Student: The target is adenylate kinase from Sedimentisphaera: MIVILVGPPGAGKGTQCKKLVEQFDMKHLSSGDIFRSEIAGKTDLGQKAKQHIDKGELVPDELVIDMMISAVKNADYNCILDGFPRTLPQAEQLDKALEKENTKIDAVIELAVNDETVVQRISKRRVCPDCGAVYHLETMPPMQDGICDKCGSKIIQRDDDKREVVLERLETYHKMTEPIISHYKDASAAYIEIDGSQRPEAITNDIAQRLKEA

The starting binder is: NIYKYYYKELGLNKKEFKKIEKKFRKKKKKVRKKRKKAKKNKESKKIIEYYDLLMFKYDQTIEFLDDIDV

Co-folded model of the target and the binder:
């Protein structure tokens, strides 16, 4: 079973992928994890991807598609795709490659979280620049305001976590993701919309029930 | 976490990983500025959509490099 997971930044995709991997014995495939695996394996694709990553450059879509198809095969077509496909052309290329393997995308899961909830989750995040510890001013605050519990350094808000930047990130997310969702709604894949504002356990149970019905 | 993964699997120390992440964040900042300028100048739909795509791709790439759980 091959499932695509989509959701805005801060939706809890990583948490849900971990729970679904355990519950359905699936592999979690993210483009970042695949790049790291190919680089660690010193494959030709991994070495090409590393050249781009080391420069802070995006990996070309042709390389991304090839690496993702290889990873899906290695997962025995039993996986959750996270962060791929990113565009309608990538979705079409993925579908063609899967058709050659006598398989298809079985479901698209959307973690739906309203934009203001996403903004509140991200804009209240703080990080320690020295040790990387993560805090949230409402749900996981430091013991002393503005100070890292682990190393005593001043915690900061990343520029990317500022409200105005998060709103721009959400705008691009919606523009890029809507065509992909529409593509799979018109295909033979199940479309599963999940209320991502629920507690993590409730989200997992809802996904699991909807996947059994699909 | 992602620091532990880079340390164990790729032979990158914490400083090398932070250097790569910083490069991506700098590139994203440049793209964000260009996108803002393109929208302010009312450039073509094709140009704005190009920057929308780059912003989205950089956001996802940084999210995968970042070990901040959600």
């Amino acid at each position: 079973m091959i499932v695509i997971l989509v959701g805005p930044p801060g939706a809890g995709k990583g948490t849900q992928c971990k729970k679904l991997v355990e519950q359905f014995d699936m592999k979690h495939l993210s483009s970042g994890d695949i790049f790291r695996s190919e680089i660690a394996g010193k494959t030709d694709l991994g070495q090409k991807a590393k050249q781009h990553i080391d420069k802070g450059e995006l990996v070309p879509d042709e390389l991304v598609i090839d690496m993702m198809i290889s990873a899906v095969k290695n997962a025995d077509y039993n996986c959750i795709l996270d962060g791929f496909p990113r565009t309608l052309p990538q979705a079409e290329q993925l579908d063609k490659a899967l058709e050659k393997e006598n398989t298809k995308i079985d479901a698209v899961i959307e973690l739906a979280v309203n934009d203001e909830t996403v903004v509140q989750r991200i804009s209240k995040r703080r990080v320690c620049p020295d040790c990387g510890a993560v805090y949230h001013l409402e749900t996981m605050p430091p013991m002393q305001d503005g100070i890292c519990d682990k190393c005593g350094s001043k915690i900061i808000q990343r520029d990317d976590d500022k409200r105005e930047v998060v709103l721009e990130r959400l705008e691009t997310y919606h523009k890029m993701t809507e065509p992909i969702i529409s593509h799979y709604k018109d295909a033979s894949a199940a479309y599963i919309e999940i209320d991502g504002s629920q507690r993590p356990e409730a989200i997992t149970n809802d996904i699991a029930q909807r996947l059994k019905e699909a | 976490n992602i620091y532990k993964y880079y340390y164990k699997e790729l032979g990158l120390n914490k400083k090398e990983f932070k250097k790569i992440e910083k490069k991506f964040r700098k590139k994203k900042k440049k793209v964000r500025k260009k996108r803002k300028k393109a929208k302010k100048n009312k450039e073509s739909k094709k140009i704005i959509e190009y920057y929308d795509l780059l912003m989205f791709k950089y956001d996802q790439t940084i999210e995968f490099l970042d070990d901040i759980d959600v």

Tutor: All structures and binding effects here are computed, not measured.

Student: The first design has Lys28→Pro, Phe56→Met and Tyr58→Phe. On the target, Lys28 pairs with Asp160, Phe56 packs against Arg86, Thr172, Tyr173 and Met176, and Tyr58 touches Leu58. Is predicted binding at least as good?

Tutor: No, it falls far short, with no reliable pose. Proline may disrupt the first helix, but the three effects cannot be separated.

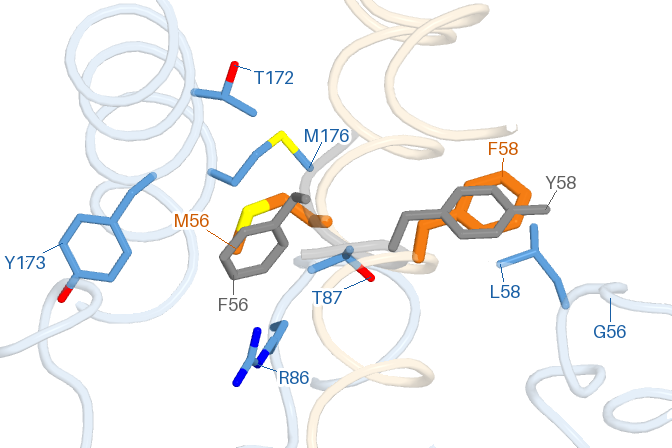
Phe56→Met and Tyr58→Phe near target Leu58, Arg86 and Met176, with old side chains gray, new ones orange and target residues blue. Each close-up shows one of several predicted models, with close polar atoms joined by dashes; the text goes by what most predictions agree on, which may be fewer bonds.

Student: Suppose we have Ile2→Arg and Leu12→Tyr, at loop positions without steady contacts. Is the binder predicted to be poorer?

Tutor: No, better, and it becomes the parent. Tyr12 packs against target Lys50, Ile53 and Asp54 and hydrogen-bonds to Asp54. That seems more helpful than placing Arg2 near the target's like-charged Arg158, though neither is tested alone.

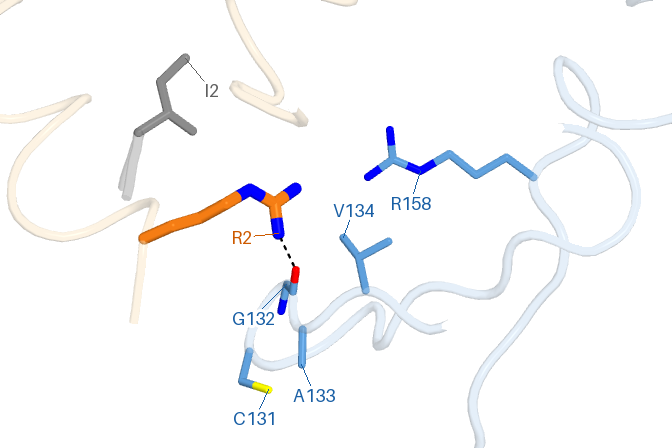
Ile2→Arg near target Val134 and Arg158, with the old binder superimposed on the new pose.

Student: Next come Lys57→Tyr, Phe64→Thr and Ile68→Glu. On the target, Lys57 touches Leu58 and pairs with Asp61, Phe64 contacts Gly32, Phe35 and Arg36, and Ile68 touches Val134. Which way does predicted binding move?

Tutor: Downward. Tyr57 trades the salt bridge for a hydrogen bond, Thr64 packs less extensively, and Glu68 finds no steady partner. Any of these could contribute.

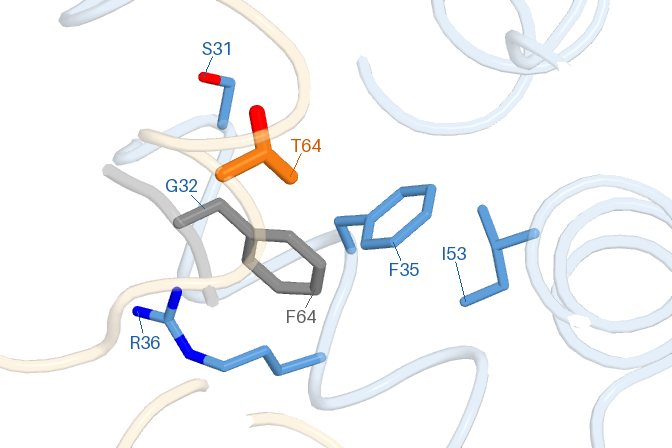
Phe64→Thr beside target Gly32, Phe35 and Arg36.

Student: Tyr12 holds its patch around target Asp54, Arg35 pairs with target Glu171, and Glu49 has no steady contact. Do Tyr12→Thr, Arg35→Phe and Glu49→Leu compromise predicted binding?

Tutor: No, it matches the parent, which stays. Thr12 and Phe35 lose contact, and Leu49 grazes target Lys175 and Met176. The pose shifts, and new loop contacts with target Ser37 and Ala40 may compensate.

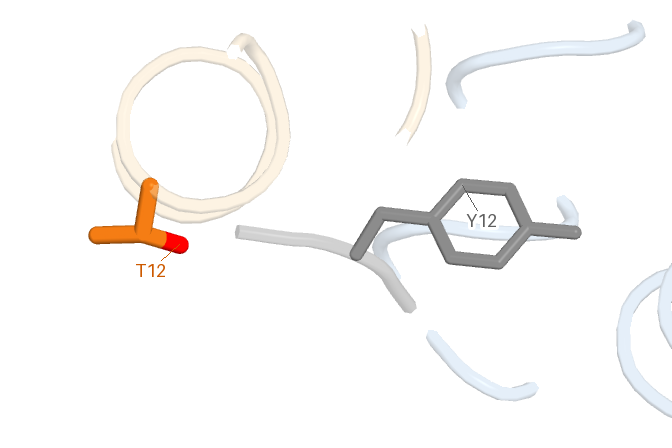
Tyr12→Thr, with the old binder superimposed on the new pose and no target residue near enough to draw.

Student: In the tail, Asp69 brushes target Thr15 and Val70 brushes target Arg125. What is expected from Asp69→Glu and Val70→Tyr?

Tutor: Probably unchanged binding, so neither is kept. Glu69 loses contact, while Tyr70 packs against target Arg125 and His136 and hydrogen-bonds to Arg125. Contacts at a possibly mobile chain end may be worth little.

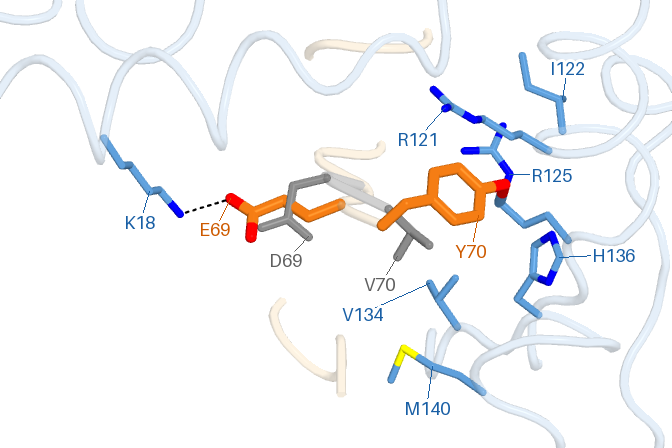
Val70→Tyr and Asp69→Glu near target Lys18, Arg125 and His136.

Student: Phe24, in the first helix, covers target Ile53, Gly56 and Glu57, and Asp69 brushes Thr15. Are Phe24→Arg and Asp69→Asn predicted to be beneficial, detrimental or neutral?

Tutor: Detrimental. Arg24 retains only target Gly56, and Asn69 has no steady contact. A flat ring plausibly covers this surface better than a flexible, charged chain.

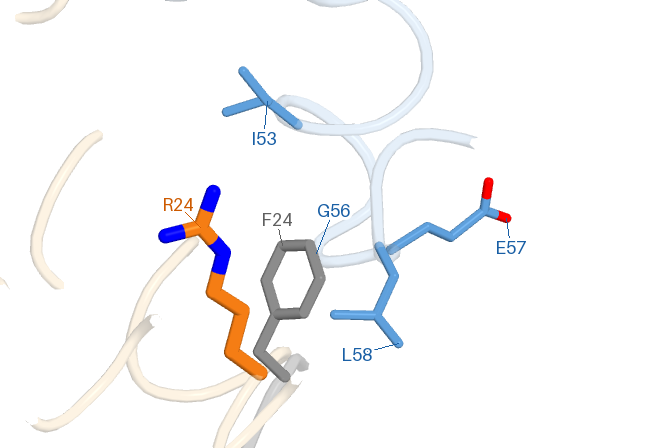
Phe24→Arg beside target Ile53, Gly56 and Glu57.

Student: Consider Tyr12→Asn, Arg32→Glu and Arg35→Glu. Tyr12 hydrogen-bonds to target Asp54, and the arginines pair with target Glu164, Glu168 and Glu171. Does the prediction at least equal the parent's?

Tutor: No, it falls short. All three lose contact and the pose shifts. Since an earlier design tolerates losing Tyr12 and Arg35, I suspect the loss of Arg32, or repulsion between the new glutamates and that acidic target helix.

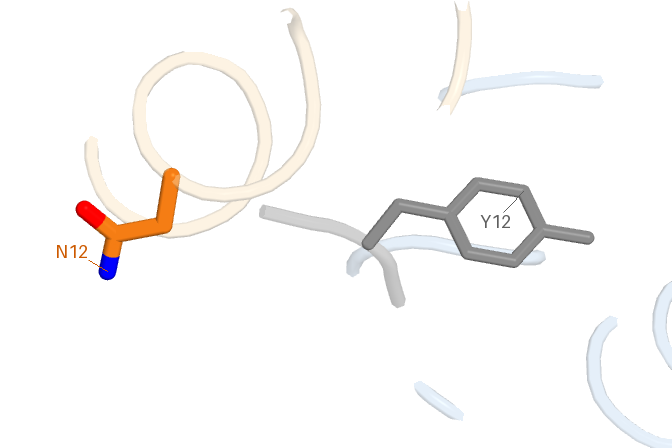
Tyr12→Asn, with the old binder overlaid on the new pose and no target residue within drawing range.

Student: Lys28 pairs with target Asp160 near Arg169, and Thr61 grazes target Leu58. Would Lys28→Tyr and Thr61→Ile make a poorer binder in the model?

Tutor: Yes, a poorer one. Tyr28 rests against Asp160 but cannot form a salt bridge, while Ile61 still only grazes Leu58. The missing charge is the likelier cause.

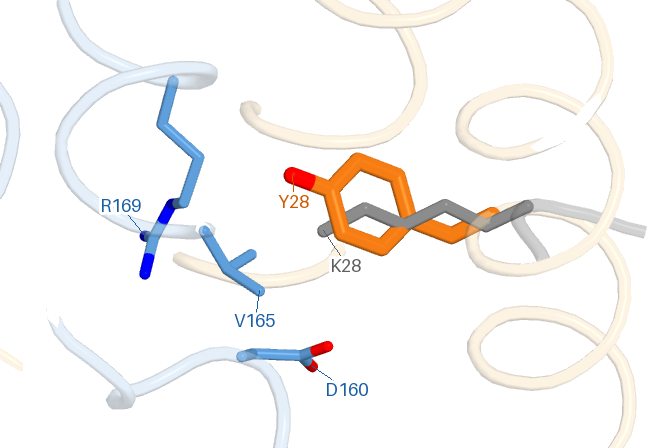
Lys28→Tyr near target Asp160, Val165 and Arg169.

Student: Asp67, in the tail, lightly contacts target Arg36. In what direction does Asp67→Tyr move predicted binding?

Tutor: It stays put, and so does the parent. Tyr67 packs against Arg36, but contacts lost elsewhere, including binder Tyr12 with target Ile53, may offset that.

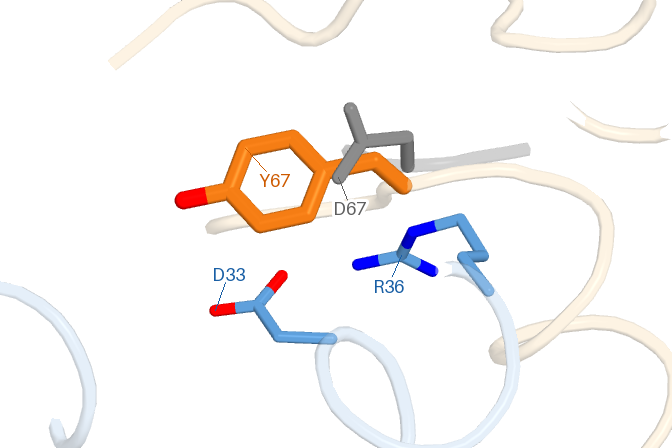
Asp67→Tyr beside target Asp33 and Arg36.

Student: Lys57, in the second helix, lies against target Leu58 and pairs with Asp61. Does Lys57→Ile compromise computed binding?

Tutor: Yes, severely. Ile57 still packs against Leu58, but the salt bridge is gone. With only one substitution, this strongly suggests that the charge matters, consistent with the earlier Tyr57 design.

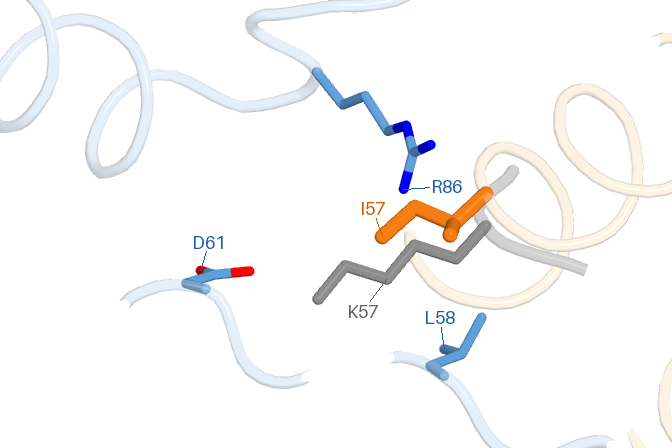
Lys57→Ile near target Leu58, Asp61 and Arg86.

Student: Ile68 rests on target Val134. What is the expected outcome of Ile68→Glu alone?

Tutor: Probably improved binding, making this the parent. Glu68 forms a salt bridge with target Arg158, and an acid plausibly suits these arginine-rich surroundings. Its earlier companions, Tyr57 and Thr64, apparently mask the benefit.

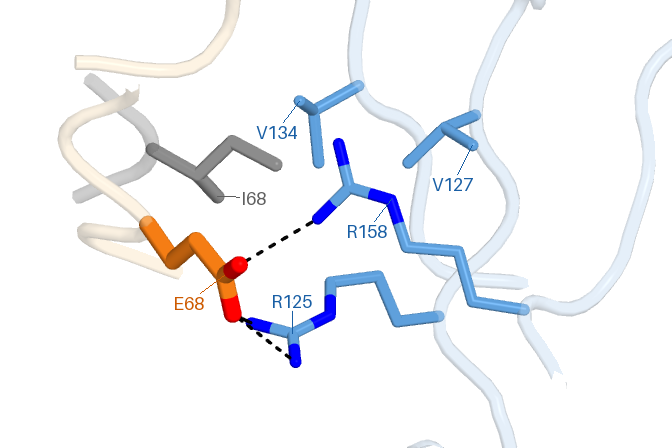
Ile68→Glu among target Arg125, Val134 and Arg158.

Student: Now take Ile20→Val, Phe56→Val and Gln60→Met. On the target, Ile20 touches Ile53 and Asp54, Phe56 contacts Arg86, Thr87, Thr172, Tyr173 and Met176, and Gln60 touches Arg86 and hydrogen-bonds to Gln90 and the Gly83 backbone. Which label fits the prediction: beneficial, detrimental or neutral?

Tutor: Beneficial, and all three carry forward. Val20 only skims target Ile53, Val56 keeps Arg86, Thr87 and Met176, and Met60 packs against Phe84 and Arg86. Nonpolar packing may suit this part of the cleft, but no substitution earns individual credit.

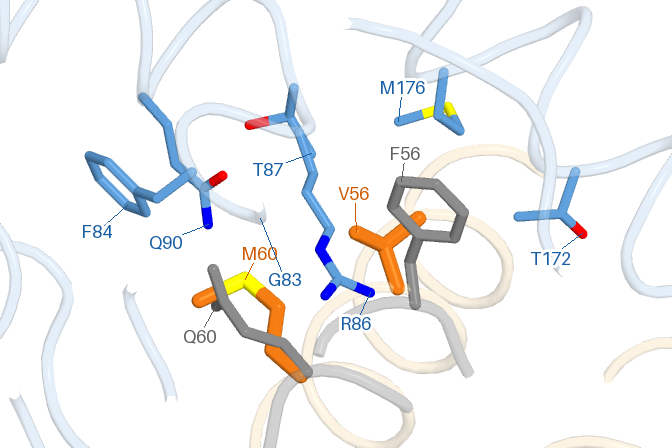
Phe56→Val and Gln60→Met near target Phe84, Arg86, Thr87 and Met176.

Student: What about Glu49→Asp, Val56→His and Phe64→Lys? On the target, Glu49 brushes Lys175 and Met176, Val56 contacts Arg86, Thr87 and Met176, and Phe64 packs against Ser31, Gly32, Phe35 and Val64. Does predicted binding reach the parent's level?

Tutor: No, it falls short, although Asp49 pairs with target Lys175 and His56 hydrogen-bonds to Thr177 and the Arg86 backbone. Lys64 loses target Ser31 and Val64. Burying polar groups in place of nonpolar ones may cost more than the new bonds repay.

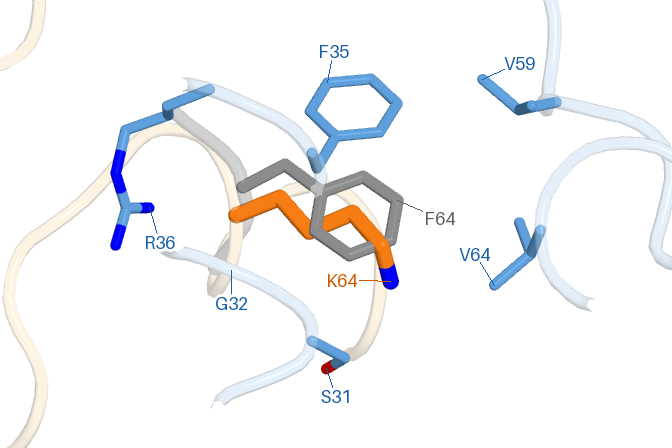
Phe64→Lys near target Ser31, Gly32, Phe35 and Val64.

Student: Asp69 now hydrogen-bonds to the backbone of target Gly14 and Thr15. With Asp69→Glu alone, is the modelled binder poorer?

Tutor: No, about as good, and the parent stays. Glu69 merely brushes target Gly12, Lys13 and Gly14, so those hydrogen bonds seem dispensable.

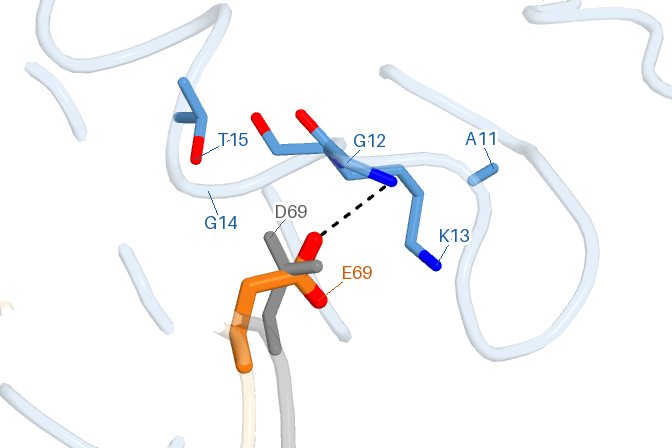
Asp69→Glu beside target Gly12, Lys13, Gly14 and Thr15.

Student: Asp66, in the tail, pairs with target Arg158. Which way does Asp66→Glu move predicted binding?

Tutor: Downward. Glu66 keeps the salt bridge and adds a backbone hydrogen bond to target Arg36, but the pose shifts and binder Arg2 loses target Val134, Tyr135 and Met140. The longer side chain may maintain its pairing at the expense of the overall fit.

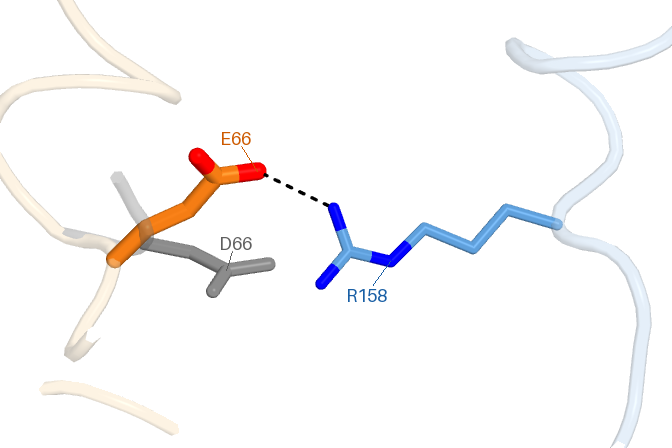
Asp66→Glu beside target Arg158.

Student: Which design is best overall?

Tutor: The one carrying Ile2→Arg, Leu12→Tyr, Ile20→Val, Phe56→Val, Gln60→Met and Ile68→Glu. It is predicted to bind far better than the start, with a confidently modelled interface: NRYKYYYKELGYNKKEFKKVEKKFRKKKKKVRKKRKKAKKNKESKKIIEYYDLLMVKYDMTIEFLDDEDV

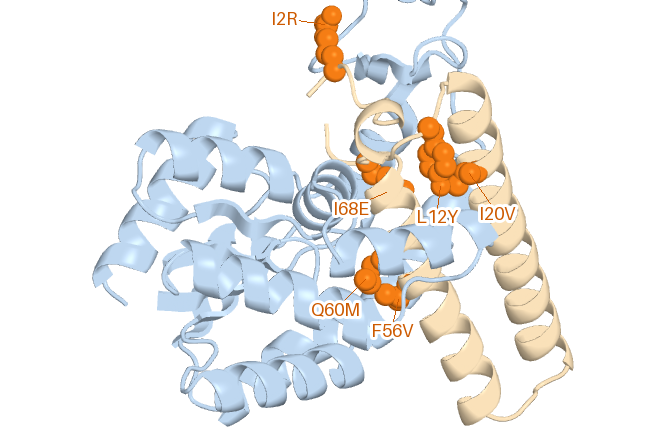
The final complex, with the target pale blue, the binder pale orange and side chains that differ from the start as orange spheres.

Student: What does this target want from a binder?

Tutor: The predictions favor well-placed charges around a nonpolar core. Single substitutions give the clearest evidence: lysine at binder position 57 for target Asp61, the short aspartate at 66 for Arg158, and glutamate at 68, which finally pairs with target Arg125 and Arg169.

Combined substitutions suggest keeping Lys28 and Arg32 opposite target Asp160 and Glu168, Phe24 against target Ile53, Phe64 against target Phe35, and Val56 and Met60 around target Arg86. Arg2 and Tyr12 help as a pair, with Arg2 ultimately reaching target Asp149, though Tyr12 appears replaceable.

The predictions argue against removing Lys57's charge, lengthening Asp66 and, less certainly, putting proline in the first helix, acids opposite the target's glutamates or polar residues in the core. Tyrosine at binder position 67 or 70 adds contacts without an evident predicted gain.